# Side-chain changes in a minibinder against a gp53-like domain

The target is a gp53-like domain-containing protein from Enterobacteriaceae.

Target sequence: MSSFASTLNMPGVARFPGGFKLMWVLGNTNSSGAADVVFPTSFDVFGLGAVVIERNPYAWGAGISNTWAIQLSTLTKTGVQAICRADNGSQISAVENAGCIVFVWGK

Starting binder, 83 residues: DDDEEISEVVDSVLEKLERAFERSFERLKEQGDEDAEEMVKEIRRVLRAIRETLLAFFSDGAGSVTFDEDTGILRFRRRKRRS

Predicted complex (target, then binder):
Amino acid sequence: MSSFASTLNMPGVARFPGGFKLMWVLGNTNSSGAADVVFPTSFDVFGLGAVVIERNPYAWGAGISNTWAIQLSTLTKTGVQAICRADNGSQISAVENAGCIVFVWGK
Amino acid sequence: DDDEEISEVVDSVLEKLERAFERSFERLKEQGDEDAEEMVKEIRRVLRAIRETLLAFFSDGAGSVTFDEDTGILRFRRRKRRS
Repeated sequence: MSSFASTLNMPGVARFPGGFKLMWVLGNTNSSGAADVVFPTSFDVFGLGAVVIERNPYAWGAGISNTWAIQLSTLTKTGVQAICRADNGSQISAVENAGCIVFVWGK
Repeated sequence: DDDEEISEVVDSVLEKLERAFERSFERLKEQGDEDAEEMVKEIRRVLRAIRETLLAFFSDGAGSVTFDEDTGILRFRRRKRRS
């Protein structure tokens, strides 16, 4: 199995022995700064974990940094919520329409 | 250089992700799930392939990424871009 060509697709799924999956999915935040990410396929048993990374670092303003977090309590067989907040040195606020990549794994 | 710094950030994220994967499957292996051990071996190939995707998303703008293994929080911070 050369296998890498399918991992360049977005969204993508890699399948492993025993029904394990790793998926990667794009997300964008709503007006509350939450990206409700839906997986391209469902886990059969459970989600084990997830990470989120920024997709568009150039969209940040000067002196502002975005931070991303996975809300692990929202991890289900079919989805997970990621949260983006902007920190301008004085206030932390929700960021609408921020783009991310979520990596999620489970069985 | 910026290209080397981006590569170091991406590699750091992948190393932390690999450790999180291994922790996730360690308990399943102790319960006799032999597929969990094989999963760890295969995940390294998949992470290598995903490396190119991460580099493409960061190639024109560098950031630092912090992964807190205890909470599973990945924090990405913008780096000042020249020009």

All structures and binding outcomes here are computed predictions, and none was measured.

## Round 1

Consider methionine in place of the binder's Val46, which lay in the second helix against the target's Ala14 and Phe16. The change was predicted to worsen binding. No reliable complex emerged, but a flexible chain may have suited this spot less than compact valine. The starting design remained the reference, the best design so far.

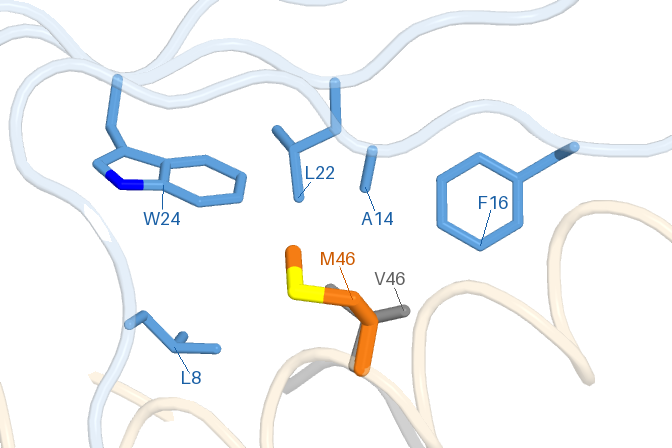
Methionine (orange) in place of Val46 (gray), with target residues in blue, including Ala14, Phe16 and Trp24. Each close-up shows one of several predicted models, with close polar atoms joined by dashes; the text goes by what most predictions agree on, which may be fewer bonds.

## Round 2

Phenylalanine went in place of Leu28, a first-helix residue with no lasting target contact. It was predicted to make a poorer binder, and leucine stayed. The variant's placement was uncertain, and the contacts offered no explanation.

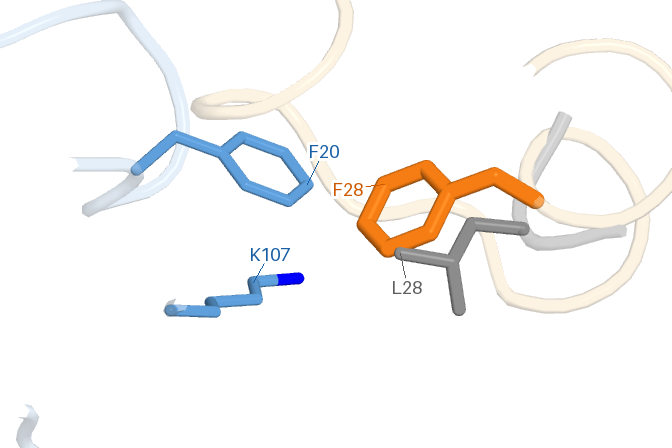
Phenylalanine in place of Leu28, overlaid on the earlier pose, with target Phe20 and Lys107.

## Round 3

Tyrosine was tried in place of Asp35, which rested on the target's Gly18 from the second helix. The model estimated that binding diminished, so aspartate was kept. No dependable pose was found; a large ring may have been hard to accommodate against that loop.

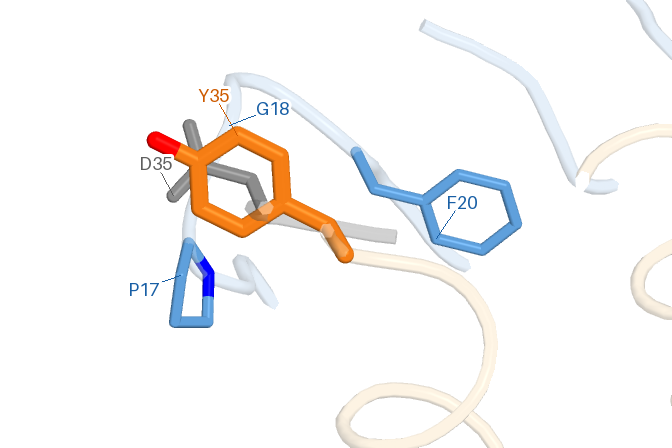
Tyrosine in place of Asp35, with target Pro17, Gly18 and Phe20.

## Round 4

Tyrosine went in place of Leu54, which packed from the second helix against the target's Ile53 and Phe103. Predicted binding loosened, and the change was dropped. The complex was poorly defined, but the ring was possibly too bulky for leucine's hydrophobic niche.

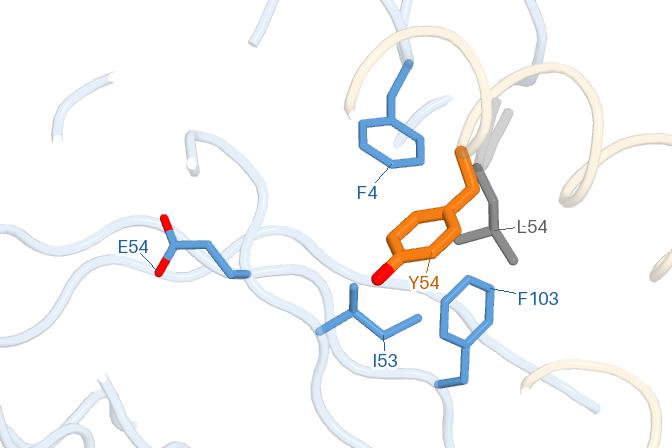
Tyrosine in place of Leu54, with target Ile53, Glu54 and Phe103.

## Round 5

Next came isoleucine in place of Thr53, a second-helix residue that only grazed the target's Leu8 and Met10. Predicted affinity rose, and the variant became the reference.

The new side chain packed against target Leu8 and Trp24, while binder Phe58 reached target Trp60. Isoleucine keeps threonine's branching but trades its hydroxyl for a larger hydrocarbon group, which probably suited these nonpolar neighbors.

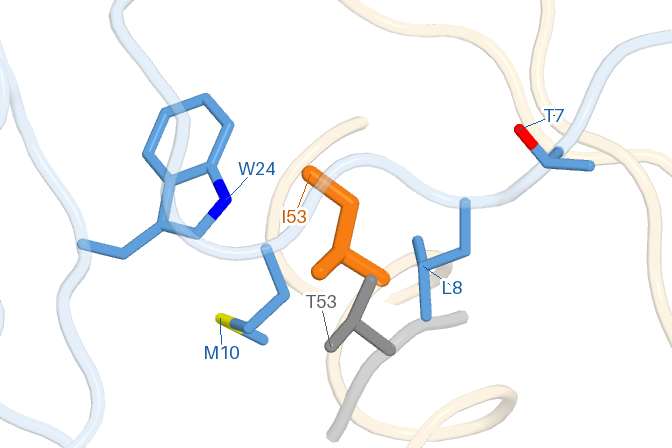
Isoleucine in place of Thr53, with target Leu8, Met10 and Trp24.

## Round 6

Phenylalanine was put in place of Leu54, which in the new reference touched the target's Phe103. By prediction, this variant bound far worse, and leucine was retained. It had no trustworthy pose. Since both aromatics had fared badly here, ring size or shape was a likelier cause than tyrosine's hydroxyl.

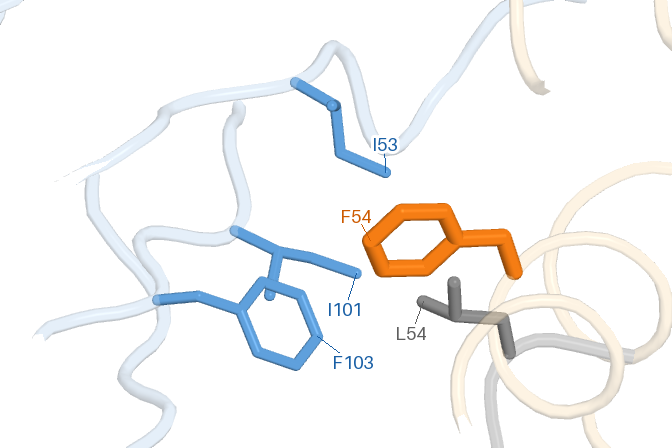
Phenylalanine in place of Leu54, with target Ile53, Ile101 and Phe103.

## Round 7

Consider glutamate in place of Ser24, a first-helix residue that touched the target's Leu48 and Trp105 and hydrogen-bonded to the latter. The change was predicted to worsen binding greatly and was discarded. No reliable complex was obtained. A longer, charged side chain probably could not reproduce serine's close fit beside these hydrophobic residues.

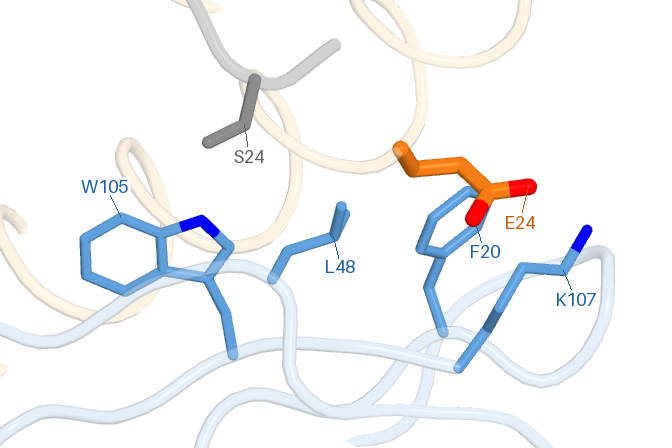
Glutamate in place of Ser24, overlaid on the earlier pose, with target Leu48 and Trp105.

## Round 8

This round combined aspartate in place of Ile53 with phenylalanine in place of Leu74. Ile53 had packed on the target's Leu8 and Trp24, while Leu74, in the binder's second strand, had no stable target contact. The pair was predicted to give a poorer binder, and neither change was kept.

The pose was uncertain. A charge on that nonpolar patch would be costly, consistent with round 5, but the blame could not be divided between the changes.

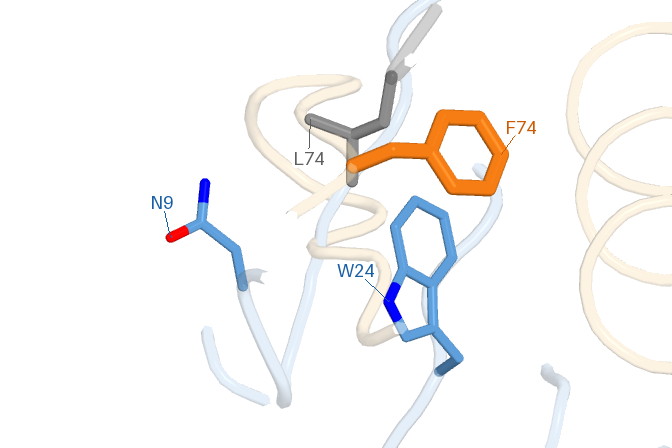
Phenylalanine in place of Leu74, overlaid on the earlier pose, with target Asn9 and Trp24.

## Round 9

Glycine in place of Ser24 was paired with alanine in place of Phe25. Both original residues touched the target's Leu48 and Trp105; the serine also supplied its hydrogen bond, and the phenylalanine reached target Phe20. The model estimated that binding diminished sharply, so the reference stood.

No convincing pose remained. Lost packing, the missing hydroxyl and glycine's tendency to destabilize helices could all have contributed.

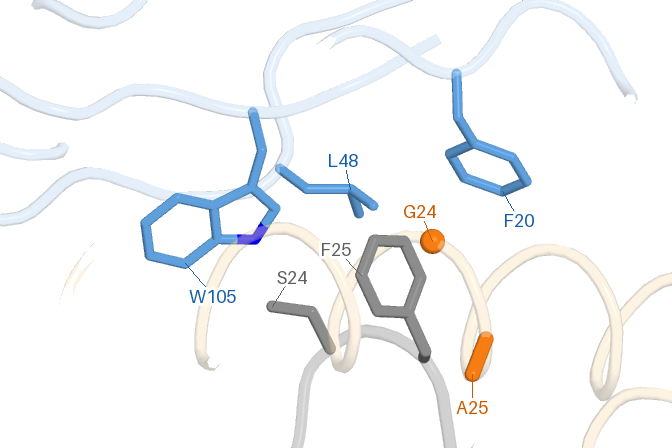
Glycine in place of Ser24 and alanine in place of Phe25, overlaid on the earlier pose, with target Phe20, Leu48 and Trp105.

## Round 10

Tyrosine went in place of Val9, which touched the target's Trp60 from the first helix. Predicted binding tightened, and this design became the reference.

Tyr9 lay against target Pro57 and hydrogen-bonded to the backbone of target Glu54. The binder shifted, and its Phe58 lost contact with Trp60. A ring that could both cover proline and present a hydroxyl to the backbone probably outweighed that loss.

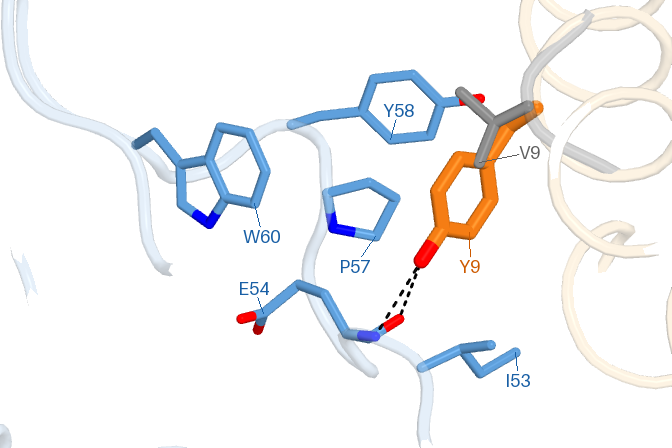
Tyrosine in place of Val9, with target Glu54, Pro57 and Trp60.

## Round 11

Isoleucine was tried in place of Leu74, which still had no steady hold on the target. Predicted affinity stayed about level, and leucine remained. Isoleucine made no lasting contact either, so little effect was to be expected from so similar a side chain.

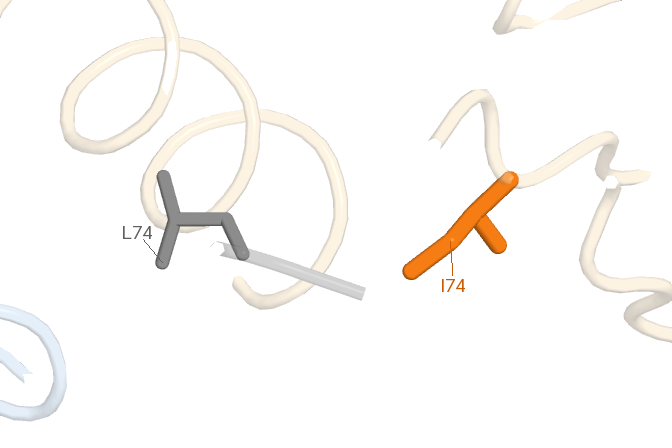
Isoleucine in place of Leu74, with the earlier binder overlaid on the new pose and no target residue near enough to draw.

## Round 12

Alanine in place of Met39 came together with methionine in place of Arg75. Met39, in the second helix, touched the target's Phe20; Arg75, in the second strand, had no persistent target contact. The variant was predicted to bind better, and both changes entered the reference.

Ala39 still touched Phe20, and Met75 made no steady contact. The pose moved, bringing binder Glu42 against target Pro17 and binder Ile50 against target Trp24. A smaller residue at 39 may have let the helix settle closer, though neither change was tested alone.

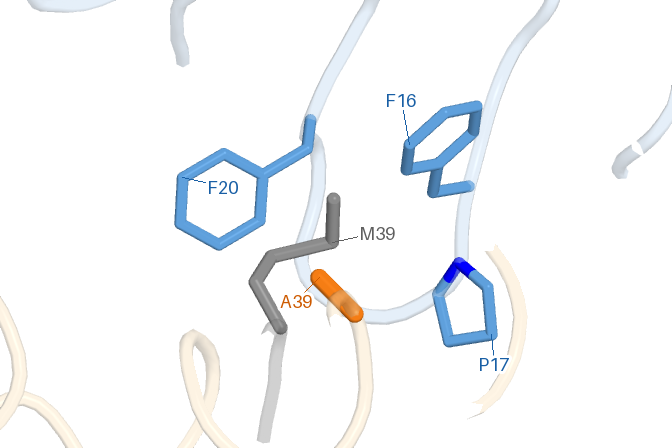
Alanine in place of Met39, with target Phe16, Pro17 and Phe20.

## Round 13

Consider phenylalanine in place of Val46, which by then touched only the target's Phe16. The change was predicted to improve binding and was carried forward.

The ring packed among target Leu8, Ala14, Phe16, Leu22 and Trp24. As the pose adjusted, binder Asp35 lost its contact with target Phe20 and its salt bridge to target Lys107. Filling the hydrophobic hollow apparently mattered more. Methionine's poorer showing suggested that a rigid, flat ring fitted better than a flexible chain, although it had been tested in an earlier design.

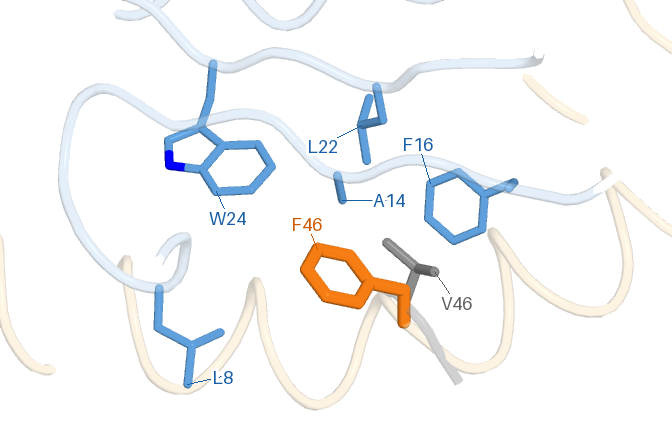
Phenylalanine in place of Val46, with target Leu8, Ala14, Phe16, Leu22 and Trp24.

## Round 14

Isoleucine went in place of Phe76, a second-strand residue lying against the target's Tyr58 and Ala59. The binder was predicted to be about as good as the reference, which stayed.

Ile76 had no stable target contact, but binder Thr66 and Phe67 picked up target Ser6 and Leu8, respectively. These gains may have offset the loss, or the ring may have contributed little.

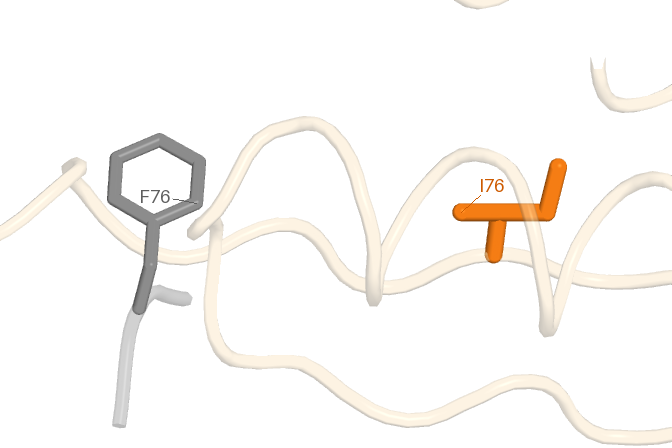
Isoleucine in place of Phe76, with the earlier binder overlaid on the new pose and no target residue near enough to draw.

## Round 15

Alanine was put in place of Glu5, which touched the target's Tyr58 from early in the first helix. The model estimated little change in binding, and glutamate was kept. Alanine lost the contact, which suggested that it had been worth little.

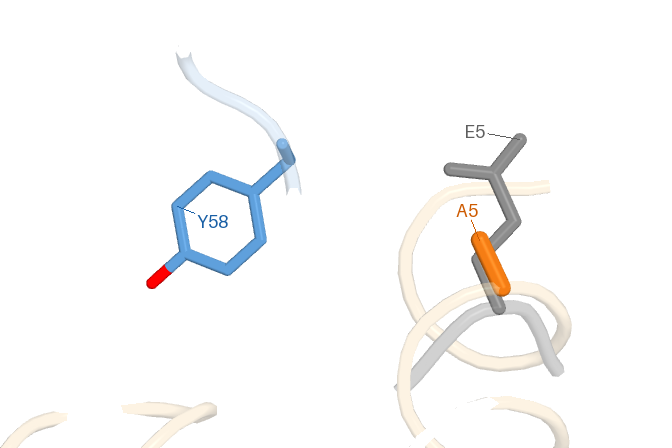
Alanine in place of Glu5, with target Tyr58.

## Round 16

Glutamate went in place of Phe25, which packed against the target's Phe20, Leu48 and Trp105. Predicted binding loosened, and phenylalanine stayed.

Glu25 made no lasting contact, and the binder shifted. Its Leu28 left target Phe20 and Phe46, and its Asp33 lost a salt bridge to target Lys107. Binder Arg27 gained a hydrogen bond to the backbone of target Leu48, and binder Ala36 met target Phe20, but these evidently did not compensate. In keeping with round 9, this patch seemed to need a large hydrophobic partner.

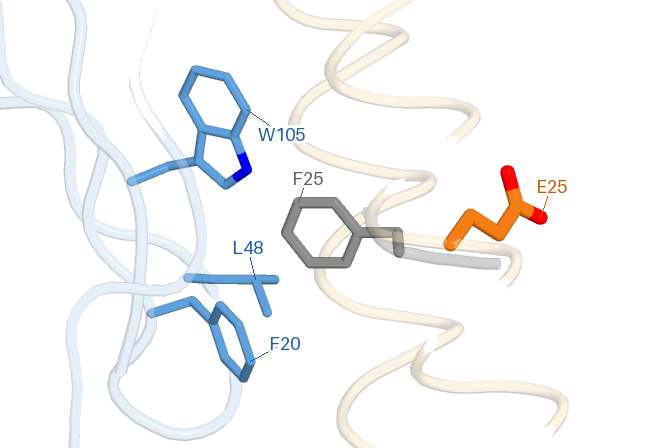
Glutamate in place of Phe25, with target Phe20, Leu48 and Trp105.

## The final design and what the target favors

The best design came from round 13 and carried Tyr9, Ala39, Phe46, Ile53 and Met75. It was predicted to bind far better than the starting design, with a confidently modelled interface.

Final binder: DDDEEISEYVDSVLEKLERAFERSFERLKEQGDEDAEEAVKEIRRFLRAIREILLAFFSDGAGSVTFDEDTGILMFRRRKRRS

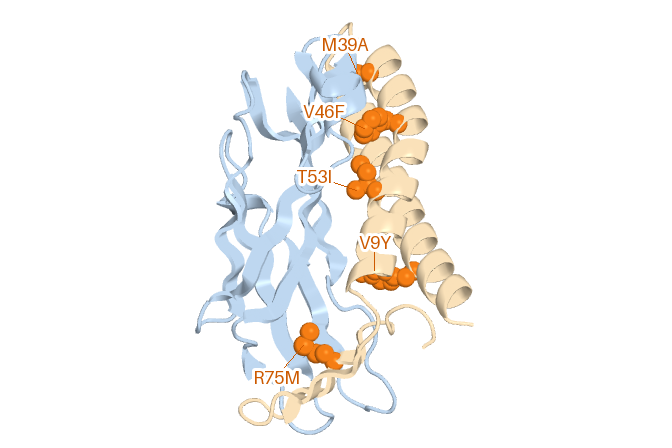
The final complex, with the target pale blue, the binder pale orange and the changed side chains as orange spheres.

The predictions favored two helices laying hydrophobic side chains across the target's strands. On the binder's second helix, they favored phenylalanine at 46 in the hollow around target Phe16, Leu22 and Trp24, isoleucine at 53 against target Leu8 and Trp24, and leucine at 54 against target Phe103. Alanine at 39 was favored in combination with methionine at 75, which touched target Asn56 in the final complex.

On the first helix, they favored tyrosine at 9 to reach target Pro57 and the Glu54 backbone, a small hydrogen-bonding serine at 24 beside target Trp105, and phenylalanine at 25 against target Phe20, Leu48 and Trp105. Binder Leu17, Phe21, Ile50, Phe57 and Phe58 also packed in the interface but were never varied, while positions 5, 74 and 76 each tolerated a substitution.

The predictions argued against aromatic rings at binder positions 28, 35 and 54, methionine at 46, acidic residues at 24, 25 and probably 53, and trimming 24 and 25 together. Added bulk was favored only where the target appeared to offer room and matching chemistry.